User: The site on the Tail assembly protein has a single proline, sitting among methionines and leucines and close to several charged residues. The binder is a nanobody, and both chains are numbered sequentially.
Target sequence: MNTFTVNGKEYKAKAFDFNLVCDLEDMGISLEQAGKKPMSMVRAYFGLCAEKGIKFAGKEMEAHIIGGGTFDDIMSAISDEMEKSDFFRSLKKKAETEDAENQTEAK
Starting nanobody: DVQLQESGGGLVQAGGSLRLSCAASGSVDNFVLMGWWRQAPGKEREFVARIDMFGGTKLADSVKGRFTISIDSAENTLALQMNRLKPEDTAVYYCFALSARAYWGQGTQVTVSS

In silico complex, binder last:
Amino acid sequence: MNTFTVNGKEYKAKAFDFNLVCDLEDMGISLEQAGKKPMSMVRAYFGLCAEKGIKFAGKEMEAHIIGGGTFDDIMSAISDEMEKSDFFRSLKKKAETEDAENQTEAK
Amino acid sequence: DVQLQESGGGLVQAGGSLRLSCAASGSVDNFVLMGWWRQAPGKEREFVARIDMFGGTKLADSVKGRFTISIDSAENTLALQMNRLKPEDTAVYYCFALSARAYWGQGTQVTVSS
């Protein structure tokens, strides 16, 4: 079970399925631009895992840092869940099929 | 629409080094994940290395300690430094990028001779 700790509490990491991607978009995190907003991604993802809003997530993450914590644990959990994601795996497989078709035509 | 173009492949003797580069038509900083997969004849593509949106890296066990993955934001490229190459590293190496869509490059051949 993939978990992370914020402000002394342990949380279960949510899977990166289609619903999570949509929930992130509703919170203003587009996967198309997410790479440029790493802290906003962390806050939004934490809010979803805690089943709370971004106000709660932001306050807890700030308290975590002030108390001497780091974001390494949740960042690692996010990356692990993206890597395990069946949704992303399917996108990767589909793009691989399209790449193979293009290479056969280029010769 | 994003296009990925690999370069830097070639023929090298065992023990040698190569540096692969992957140029992207969009900013490399936009992706949640970029990485390298490789494919030897008759085999499926296998994971080599990836770097995530937080700068965190992961390498396959077979290349750990020999390969390094990095992003060069100034050159807008993803790089794979391959040291102490072995014949088993012979494959076509593919650049991969993930955002709302998944993208593969065309591949670059790496051949390591005994």
What does the starting interface look like?

Advisor: Every effect discussed here is an interface score from a structure prediction model; the structures are computed as well, and no experiment backs either. In the starting pose, Met53 and Phe54 in the binder's CDR2 pack around target Pro38. Binder Arg50 and Lys58 form salt bridges with target Glu83, and Leu98 in CDR3 meets target Phe88. This is the first current lead.

User: Take the M53F/L98I mutant first, one swap in CDR2 and one in CDR3.

Advisor: It ranks far worse, so the lead stays. Met53 had packed on target Ala34, Gly35, Pro38 and Met41, and Leu98 on target Phe88. The model settles on no reliable placement for the mutant, so its new contacts can't be read. Phenylalanine may be too rigid for methionine's place, but the two swaps can't be separated.

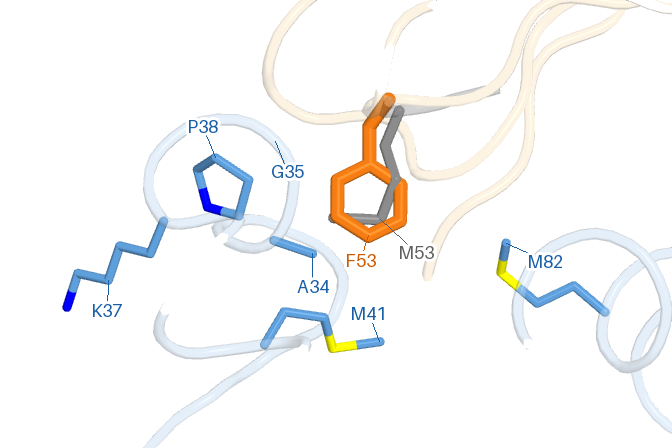
M53F close-up, with the old side chain gray, the new one orange and target residues, including Ala34, Pro38 and Met41, blue. The close-ups each come from a single predicted structure, whose polar contacts are dashed; some don't hold up in repeat predictions, and the text doesn't count them.

User: And F54Y, by itself in CDR2?

Advisor: Predicted binding is greatly reduced, and Phe54 stays. That ring packs on target Pro38, Val42, Met75 and Ile78, a greasy patch. Tyrosine is nearly the same shape but adds a polar hydroxyl, which probably sits poorly there. The mutant's own pose is too uncertain to confirm it.

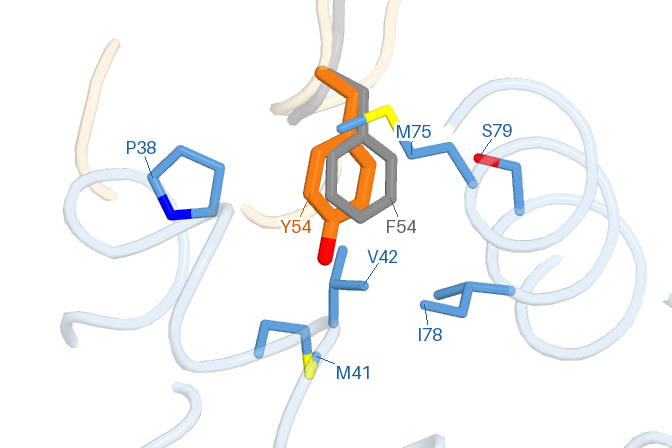
F54Y laid onto the earlier design's pose, near target Pro38, Val42, Met75 and Ile78.

User: What about F54L/A100L, which pairs that CDR2 position with one in CDR3?

Advisor: This is expected to be a much weaker binder, and neither swap is kept. Leucine at 54 is still greasy but lacks the aromatic ring that covered target Pro38 and its neighbors, a plausible cost. Ala100 had only light contact with target Leu31, Glu32 and Leu91. With no dependable pose, the share of blame due to Leu100 is unknown.

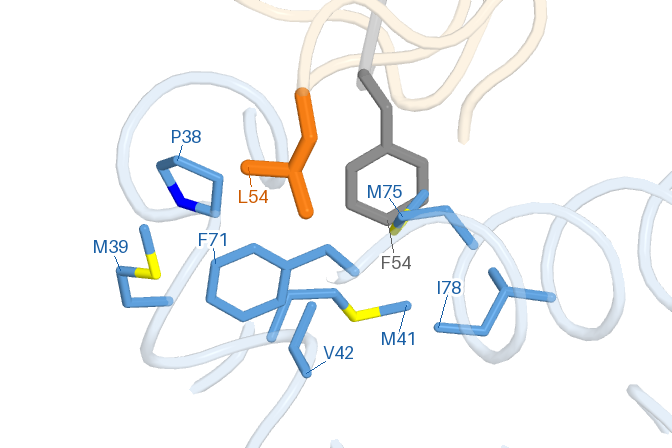
F54L close-up, with target Pro38, Val42, Phe71 and Met75 among the residues drawn.

User: Next is N30D, a single swap in CDR1.

Advisor: The mutant ranks worse, though not drastically, and Asn30 remains. In the lead it hydrogen-bonds to target Lys36. An acid beside a lysine looks attractive on charge alone, so the contacts don't explain the drop, and the model's placement of the mutant is too unsure to help.

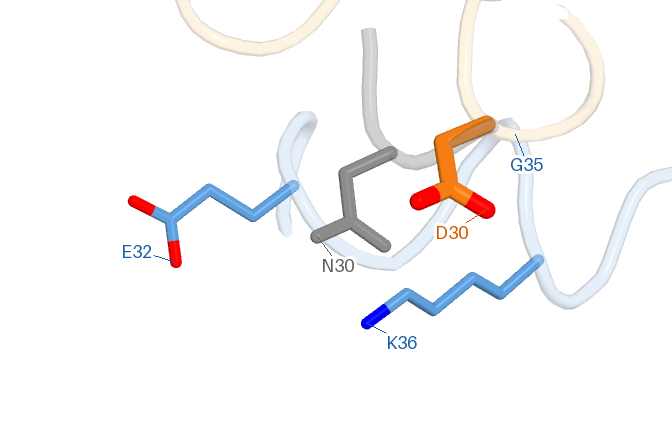
N30D close-up, beside target Glu32, Gly35 and Lys36.

User: How does S27W/M53N do, with one swap in CDR1 and one in CDR2?

Advisor: Predicted binding falls sharply, and the lead is unchanged. Ser27 merely grazes target Lys36, whereas Met53 is packed against target Ala34, Gly35, Pro38 and Met41. Polar asparagine is likely a poor match for that largely greasy surface. Still, Trp27 arrived at the same time, and no trustworthy pose shows which swap matters more.

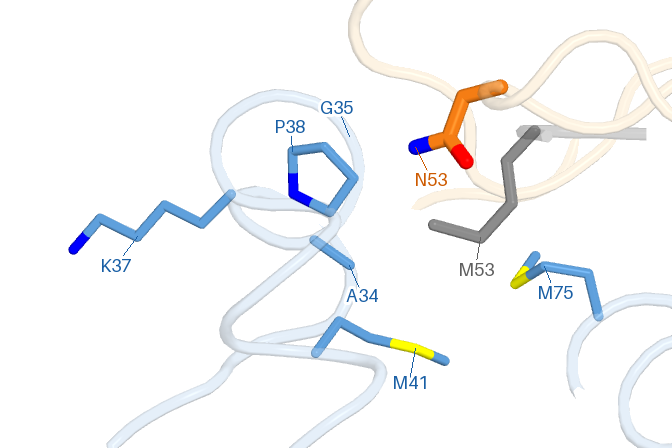
M53N close-up, with target Ala34, Pro38, Met41 and Met75 among the residues drawn.

User: Now S99R, in CDR3.

Advisor: It ranks far worse, so Ser99 is retained. The serine lies lightly against target Leu31 and Glu32. Arginine's positive charge could in principle suit that glutamate, so charge doesn't account for the result; its much greater bulk might. The predicted pose is too unclear to test the idea.

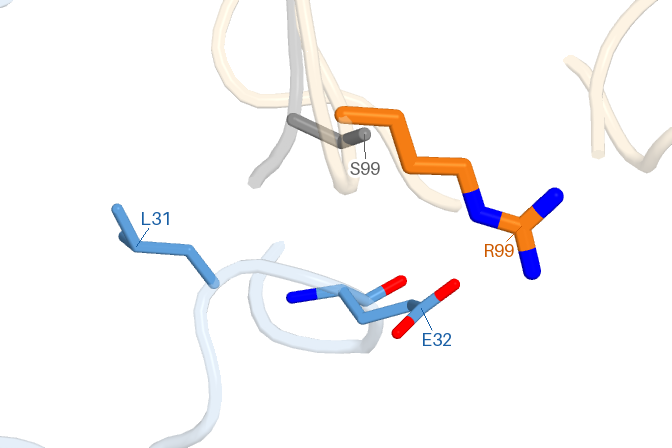
S99R laid onto the earlier design's pose, near target Leu31 and Glu32.

User: Then D29E/F54I, a CDR1 swap with a CDR2 swap.

Advisor: A much weaker binder is expected, and both original residues stay. Asp29 has only slight contact with target Gly35 and Lys36, and glutamate keeps its charge. Isoleucine removes the ring that packs on target Pro38, Val42, Met75 and Ile78, which may be the larger loss. The pairing leaves that unproven, and the mutant has no firm pose.

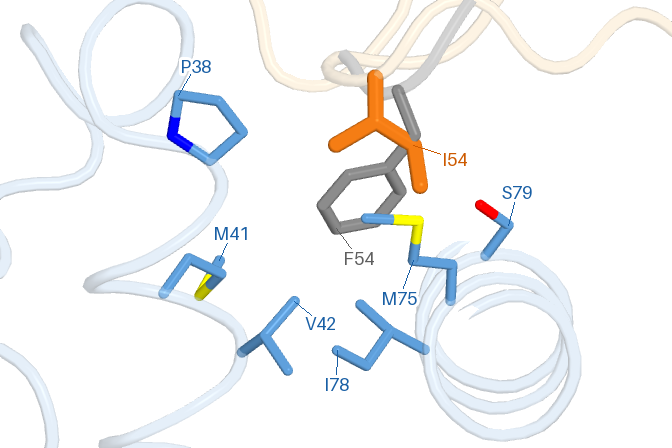
F54I laid onto the earlier design's pose, near target Pro38, Val42, Met75 and Ile78.

User: What happens with V32F/L98F, which puts a phenylalanine in both CDR1 and CDR3?

Advisor: Predicted binding is reduced, and the lead holds. Val32 packs on target Met82 and Leu98 on target Phe88. Both swaps keep the greasy character, so added bulk is the likelier problem, though the model gives no clear placement and can't say at which position.

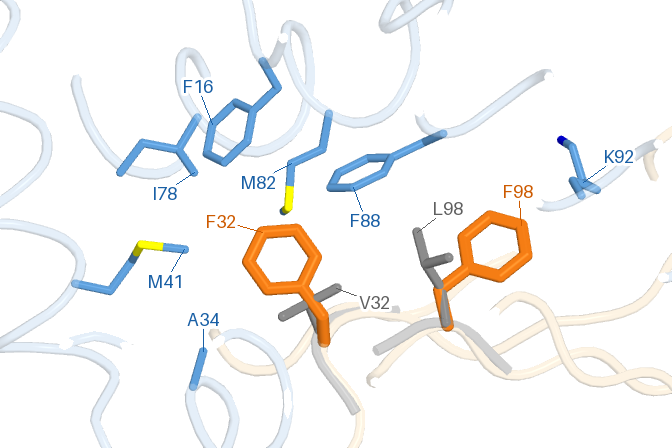
V32F and L98F laid onto the earlier design's pose, near target Met41, Met82 and Phe88.

User: Consider L98M/A100S, both in CDR3.

Advisor: This mutant ranks better and becomes the current lead, carrying Met98 and Ser100 forward. Met98 still packs on target Phe88. Ser100 now packs on target Glu32 and hydrogen-bonds to it through both backbone and side chain, where alanine made only light contact. Neighboring Ser99 also gains packing and a hydrogen bond there. Serine's polarity plausibly suits the glutamate, but neither swap has been tested alone.

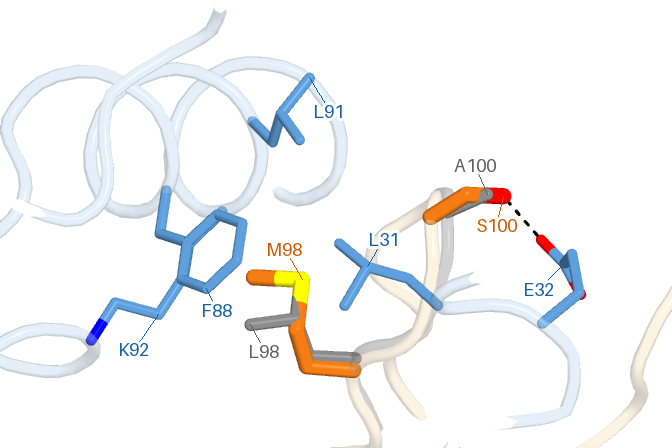
L98M and A100S close-up, with target Leu31, Glu32 and Phe88 among the residues drawn.

User: From that lead, F31Y/F54W: one aromatic for another in CDR1 and in CDR2.

Advisor: It is predicted to bind far less well, and neither swap is adopted. Phe31 only skims target Gly35, while Phe54 is packed on target Pro38, Val42, Met75 and Ile78. Tryptophan keeps the aromaticity but is larger, perhaps too large for this spot. The pose is unreliable, and Tyr31 may contribute.

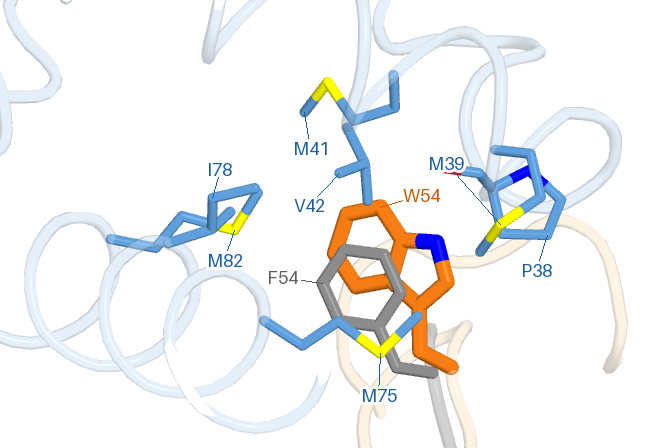
F54W laid onto the earlier design's pose, with target Pro38, Val42, Met75 and Ile78 among the residues drawn.

User: Now S100F/R101Y, adjacent swaps in CDR3.

Advisor: Predicted binding is greatly improved, and the current lead now carries Phe100 and Tyr101. Ser100 had held target Glu32; Phe100 instead packs on target Val21, Leu24, Ile29, Leu31, Met41 and Phe88, with a backbone-to-backbone hydrogen bond to Leu31. Tyr101 packs on target Glu32, Leu91 and Lys93, where Arg101 had little contact.

The whole pose shifts. Binder Asp29 and Asn30 gain backbone hydrogen bonds to target Lys36 and Ala34, while binder Arg45 loses its salt bridge with target Glu96. Burying a greasy side chain among greasy target residues probably helps, but the credit can't be divided between the swaps.

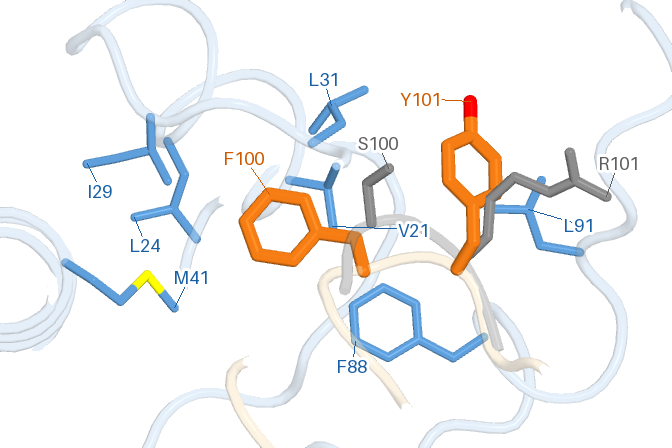
S100F and R101Y, with the old binder laid onto the new pose, near target Val21, Leu24, Ile29, Leu31, Met41, Phe88 and Leu91.

User: What does R50A do in CDR2?

Advisor: The mutant ranks far worse, so Arg50 is kept. In the lead, Arg50 packs on target Ser79 and Glu83 and forms salt bridges with target Asp80 and Glu83. Alanine has no charge to offer those acids, which likely explains much of the loss even though the mutant's pose is unresolved.

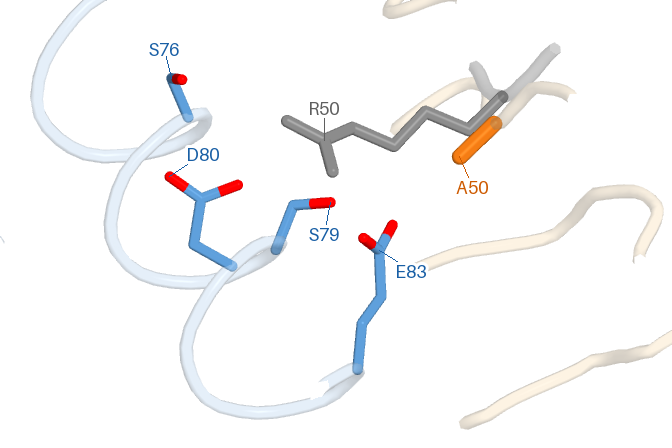
R50A close-up, near target Ser76, Ser79, Asp80 and Glu83.

User: Back to CDR3 with F100L alone.

Advisor: It ranks better, and Leu100 joins the current lead. The side chain leaves target Val21 and Phe88 but still packs on Leu24, Ile29, Leu31 and Met41, adding Ser30 and Ala34. Its backbone hydrogen bond to target Leu31 survives. Around it, binder Val32 reaches target Met41, Ala102 packs on target Phe88, and the Ser99 side chain bonds to the backbone of target Gln33. The smaller greasy residue may simply fit this pocket better.

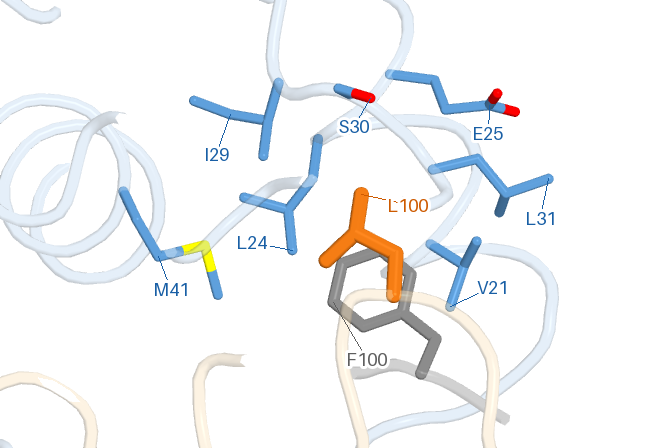
F100L close-up, with target Leu24, Ile29, Ser30, Leu31 and Met41 among the residues drawn.

User: And M53I/F54W, neighbors in CDR2?

Advisor: Predicted binding drops steeply, and both swaps are left out. In the lead, Met53 packs on target Pro38, Met41 and Met75, and Phe54 on target Pro38, Val42, Phe71 and Met75. Both replacements are greasy, so a mismatch in size or shape is a reasonable guess. No convincing pose emerges to show which one does the harm.

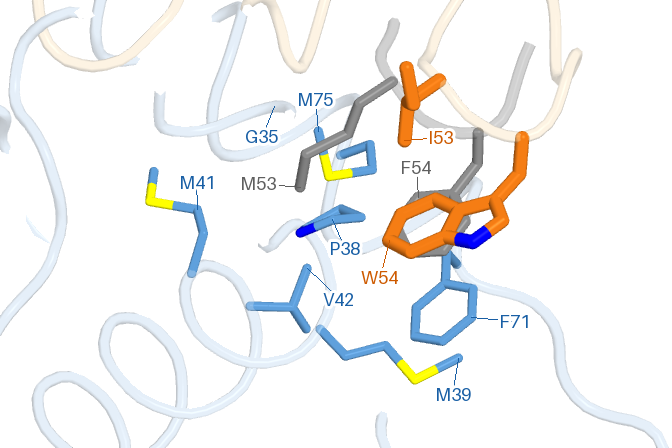
M53I and F54W close-up, with target Pro38, Met41, Val42, Phe71 and Met75 among the residues drawn.

User: Try N30Y/L100T, a CDR1 swap with a CDR3 swap.

Advisor: It is expected to be a far weaker binder, so Asn30 and Leu100 stay. Here the new contacts are visible. Thr100 loses the packing on target Leu24, Ile29, Ala34 and Met41, and its backbone bond to Leu31, keeping only faint contacts. Tyr30 packs on target Gln33 and Lys36 but holds one backbone bond instead of two. The pose moves too. Threonine is probably too small and polar for the greasy pocket, though Tyr30 may share the blame.

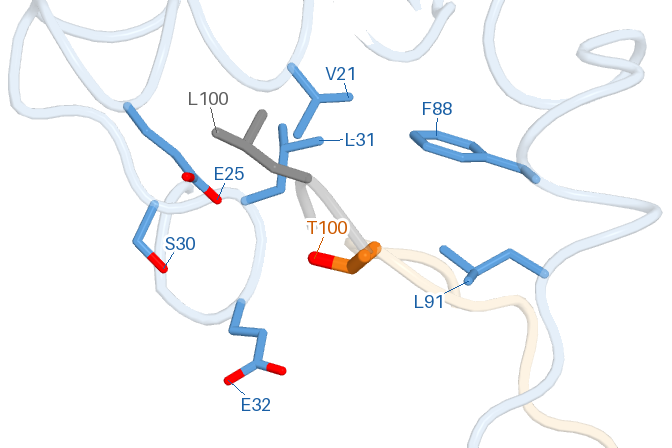
L100T close-up, with target Val21, Leu31, Glu32, Phe88 and Leu91 among the residues drawn.

User: L33H is a single swap in CDR1.

Advisor: This one ranks worse, and Leu33 is retained. His33 gains hydrogen bonds to target Ser79 and Glu83 but gives up leucine's packing on target Met82. The pose also shifts, and binder Val32 loses target Ala34 and Met41. Polar histidine likely matches the methionine less well, and the new bonds don't make up for the losses.

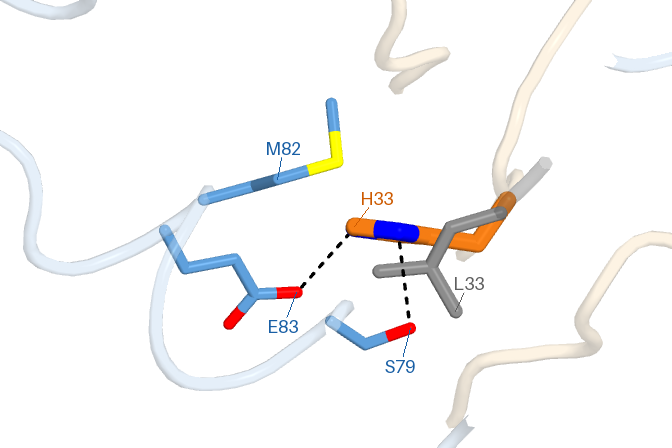
L33H close-up, near target Ser79, Met82 and Glu83.

User: How about L100Y/Y101R in CDR3?

Advisor: Predicted binding is much reduced, and the lead is unchanged. Tyr100 hydrogen-bonds to target Glu25 and to the backbone of Leu31, yet loses packing on target Leu24, Ile29, Ala34 and Met41. Arg101 finds no steady partner where Tyr101 had packed on target Leu31 and Leu91. Trading greasy contact for polar contact seems costly here, but the two swaps remain entangled.

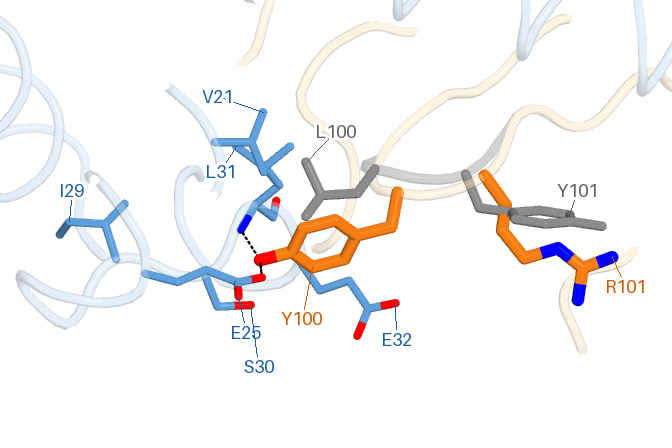
L100Y and Y101R, with the old binder laid onto the new pose, near target Val21, Glu25, Ile29, Ser30, Leu31 and Glu32.

User: L33V/R50P joins a CDR1 swap to a CDR2 swap.

Advisor: It ranks far worse, and neither swap is taken up. Proline at 50 can't supply the positive charge that pairs with target Asp80 and Glu83, a likely major loss given what R50A does alone. Valine is a shorter greasy residue where Leu33 packs on target Ser79 and Met82; its own effect is hidden, as the pose is too uncertain to read.

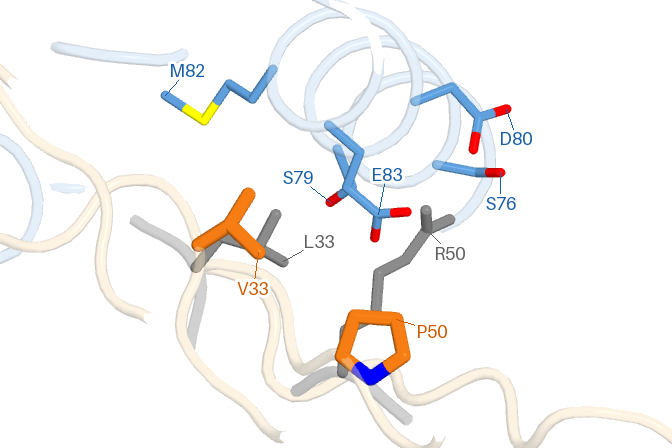
L33V and R50P laid onto the earlier design's pose, near target Ser76, Ser79, Asp80, Met82 and Glu83.

User: And N30S/F54Y, in CDR1 and CDR2?

Advisor: A much weaker binder is predicted, and the lead stands. Tyr54 keeps all of phenylalanine's packing and even hydrogen-bonds to the backbone of target Pro38 and Met39. Ser30 keeps a backbone bond to target Gly35 but loses the one to Ala34. The pose shifts, and binder Val32 again loses target Ala34 and Met41. The local contacts at 54 don't explain so large a drop.

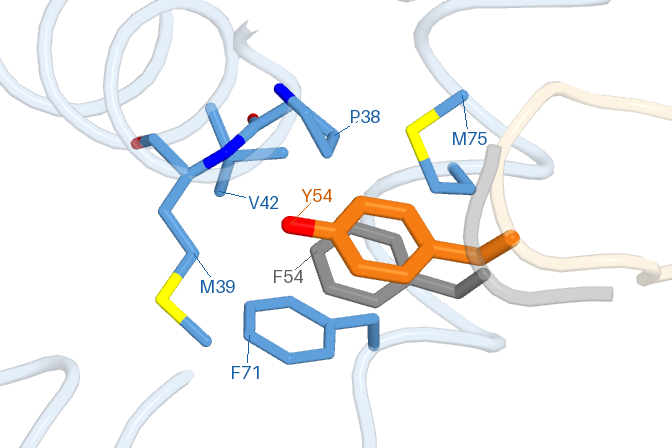
F54Y close-up, near target Pro38, Met39, Val42, Phe71 and Met75.

User: Which design leads after all of these?

Advisor: The one with L98M, A100L and R101Y relative to the start. It is expected to be a much stronger binder than the starting nanobody, and its predicted interface is confident.
Final design: DVQLQESGGGLVQAGGSLRLSCAASGSVDNFVLMGWWRQAPGKEREFVARIDMFGGTKLADSVKGRFTISIDSAENTLALQMNRLKPEDTAVYYCFAMSLYAYWGQGTQVTVSS

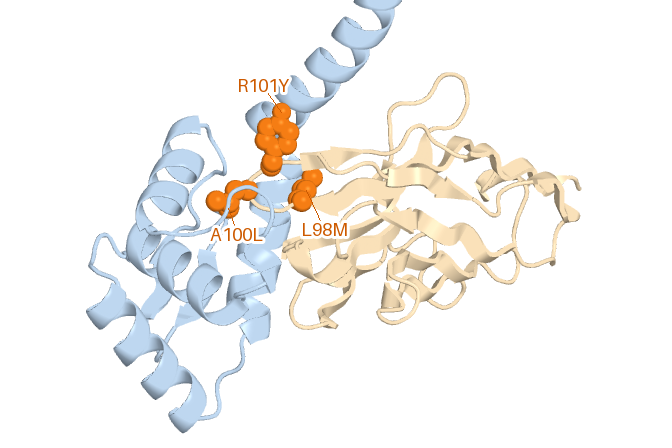
The whole final complex, with the target pale blue, the binder pale orange and the side chains that differ from the start as orange spheres.

User: So what does this target want from a binder?

Advisor: The predictions favor a greasy CDR3 tip. Position 100 does best with leucine, set among target Leu24, Ile29, Leu31, Ala34 and Met41. Phenylalanine also serves, less well, while threonine and tyrosine fare badly in paired mutants. Leucine failed there early on, but alongside F54L, so context matters. Tyr101 and Met98 belong to improved designs, packing on target Leu31 and Leu91 and on target Met82 and Phe88, though neither was isolated.

In CDR2, keep Phe54 against target Pro38, Val42, Phe71 and Met75. Tyrosine alone is costly, and every mutant with leucine, isoleucine or tryptophan there ranks far worse. Met53 also looks best left alone, though its swaps always had partners. Position 50 needs a positive charge for target Asp80 and Glu83; losing it is predicted to be very costly.

In CDR1, greasy Leu33 is favored over histidine, and Asn30 over aspartate. Keep Ser99 small, since arginine there is strongly disfavored. Above all, avoid giving up greasy packing for a few new hydrogen bonds: several mutants gain such bonds and still rank worse.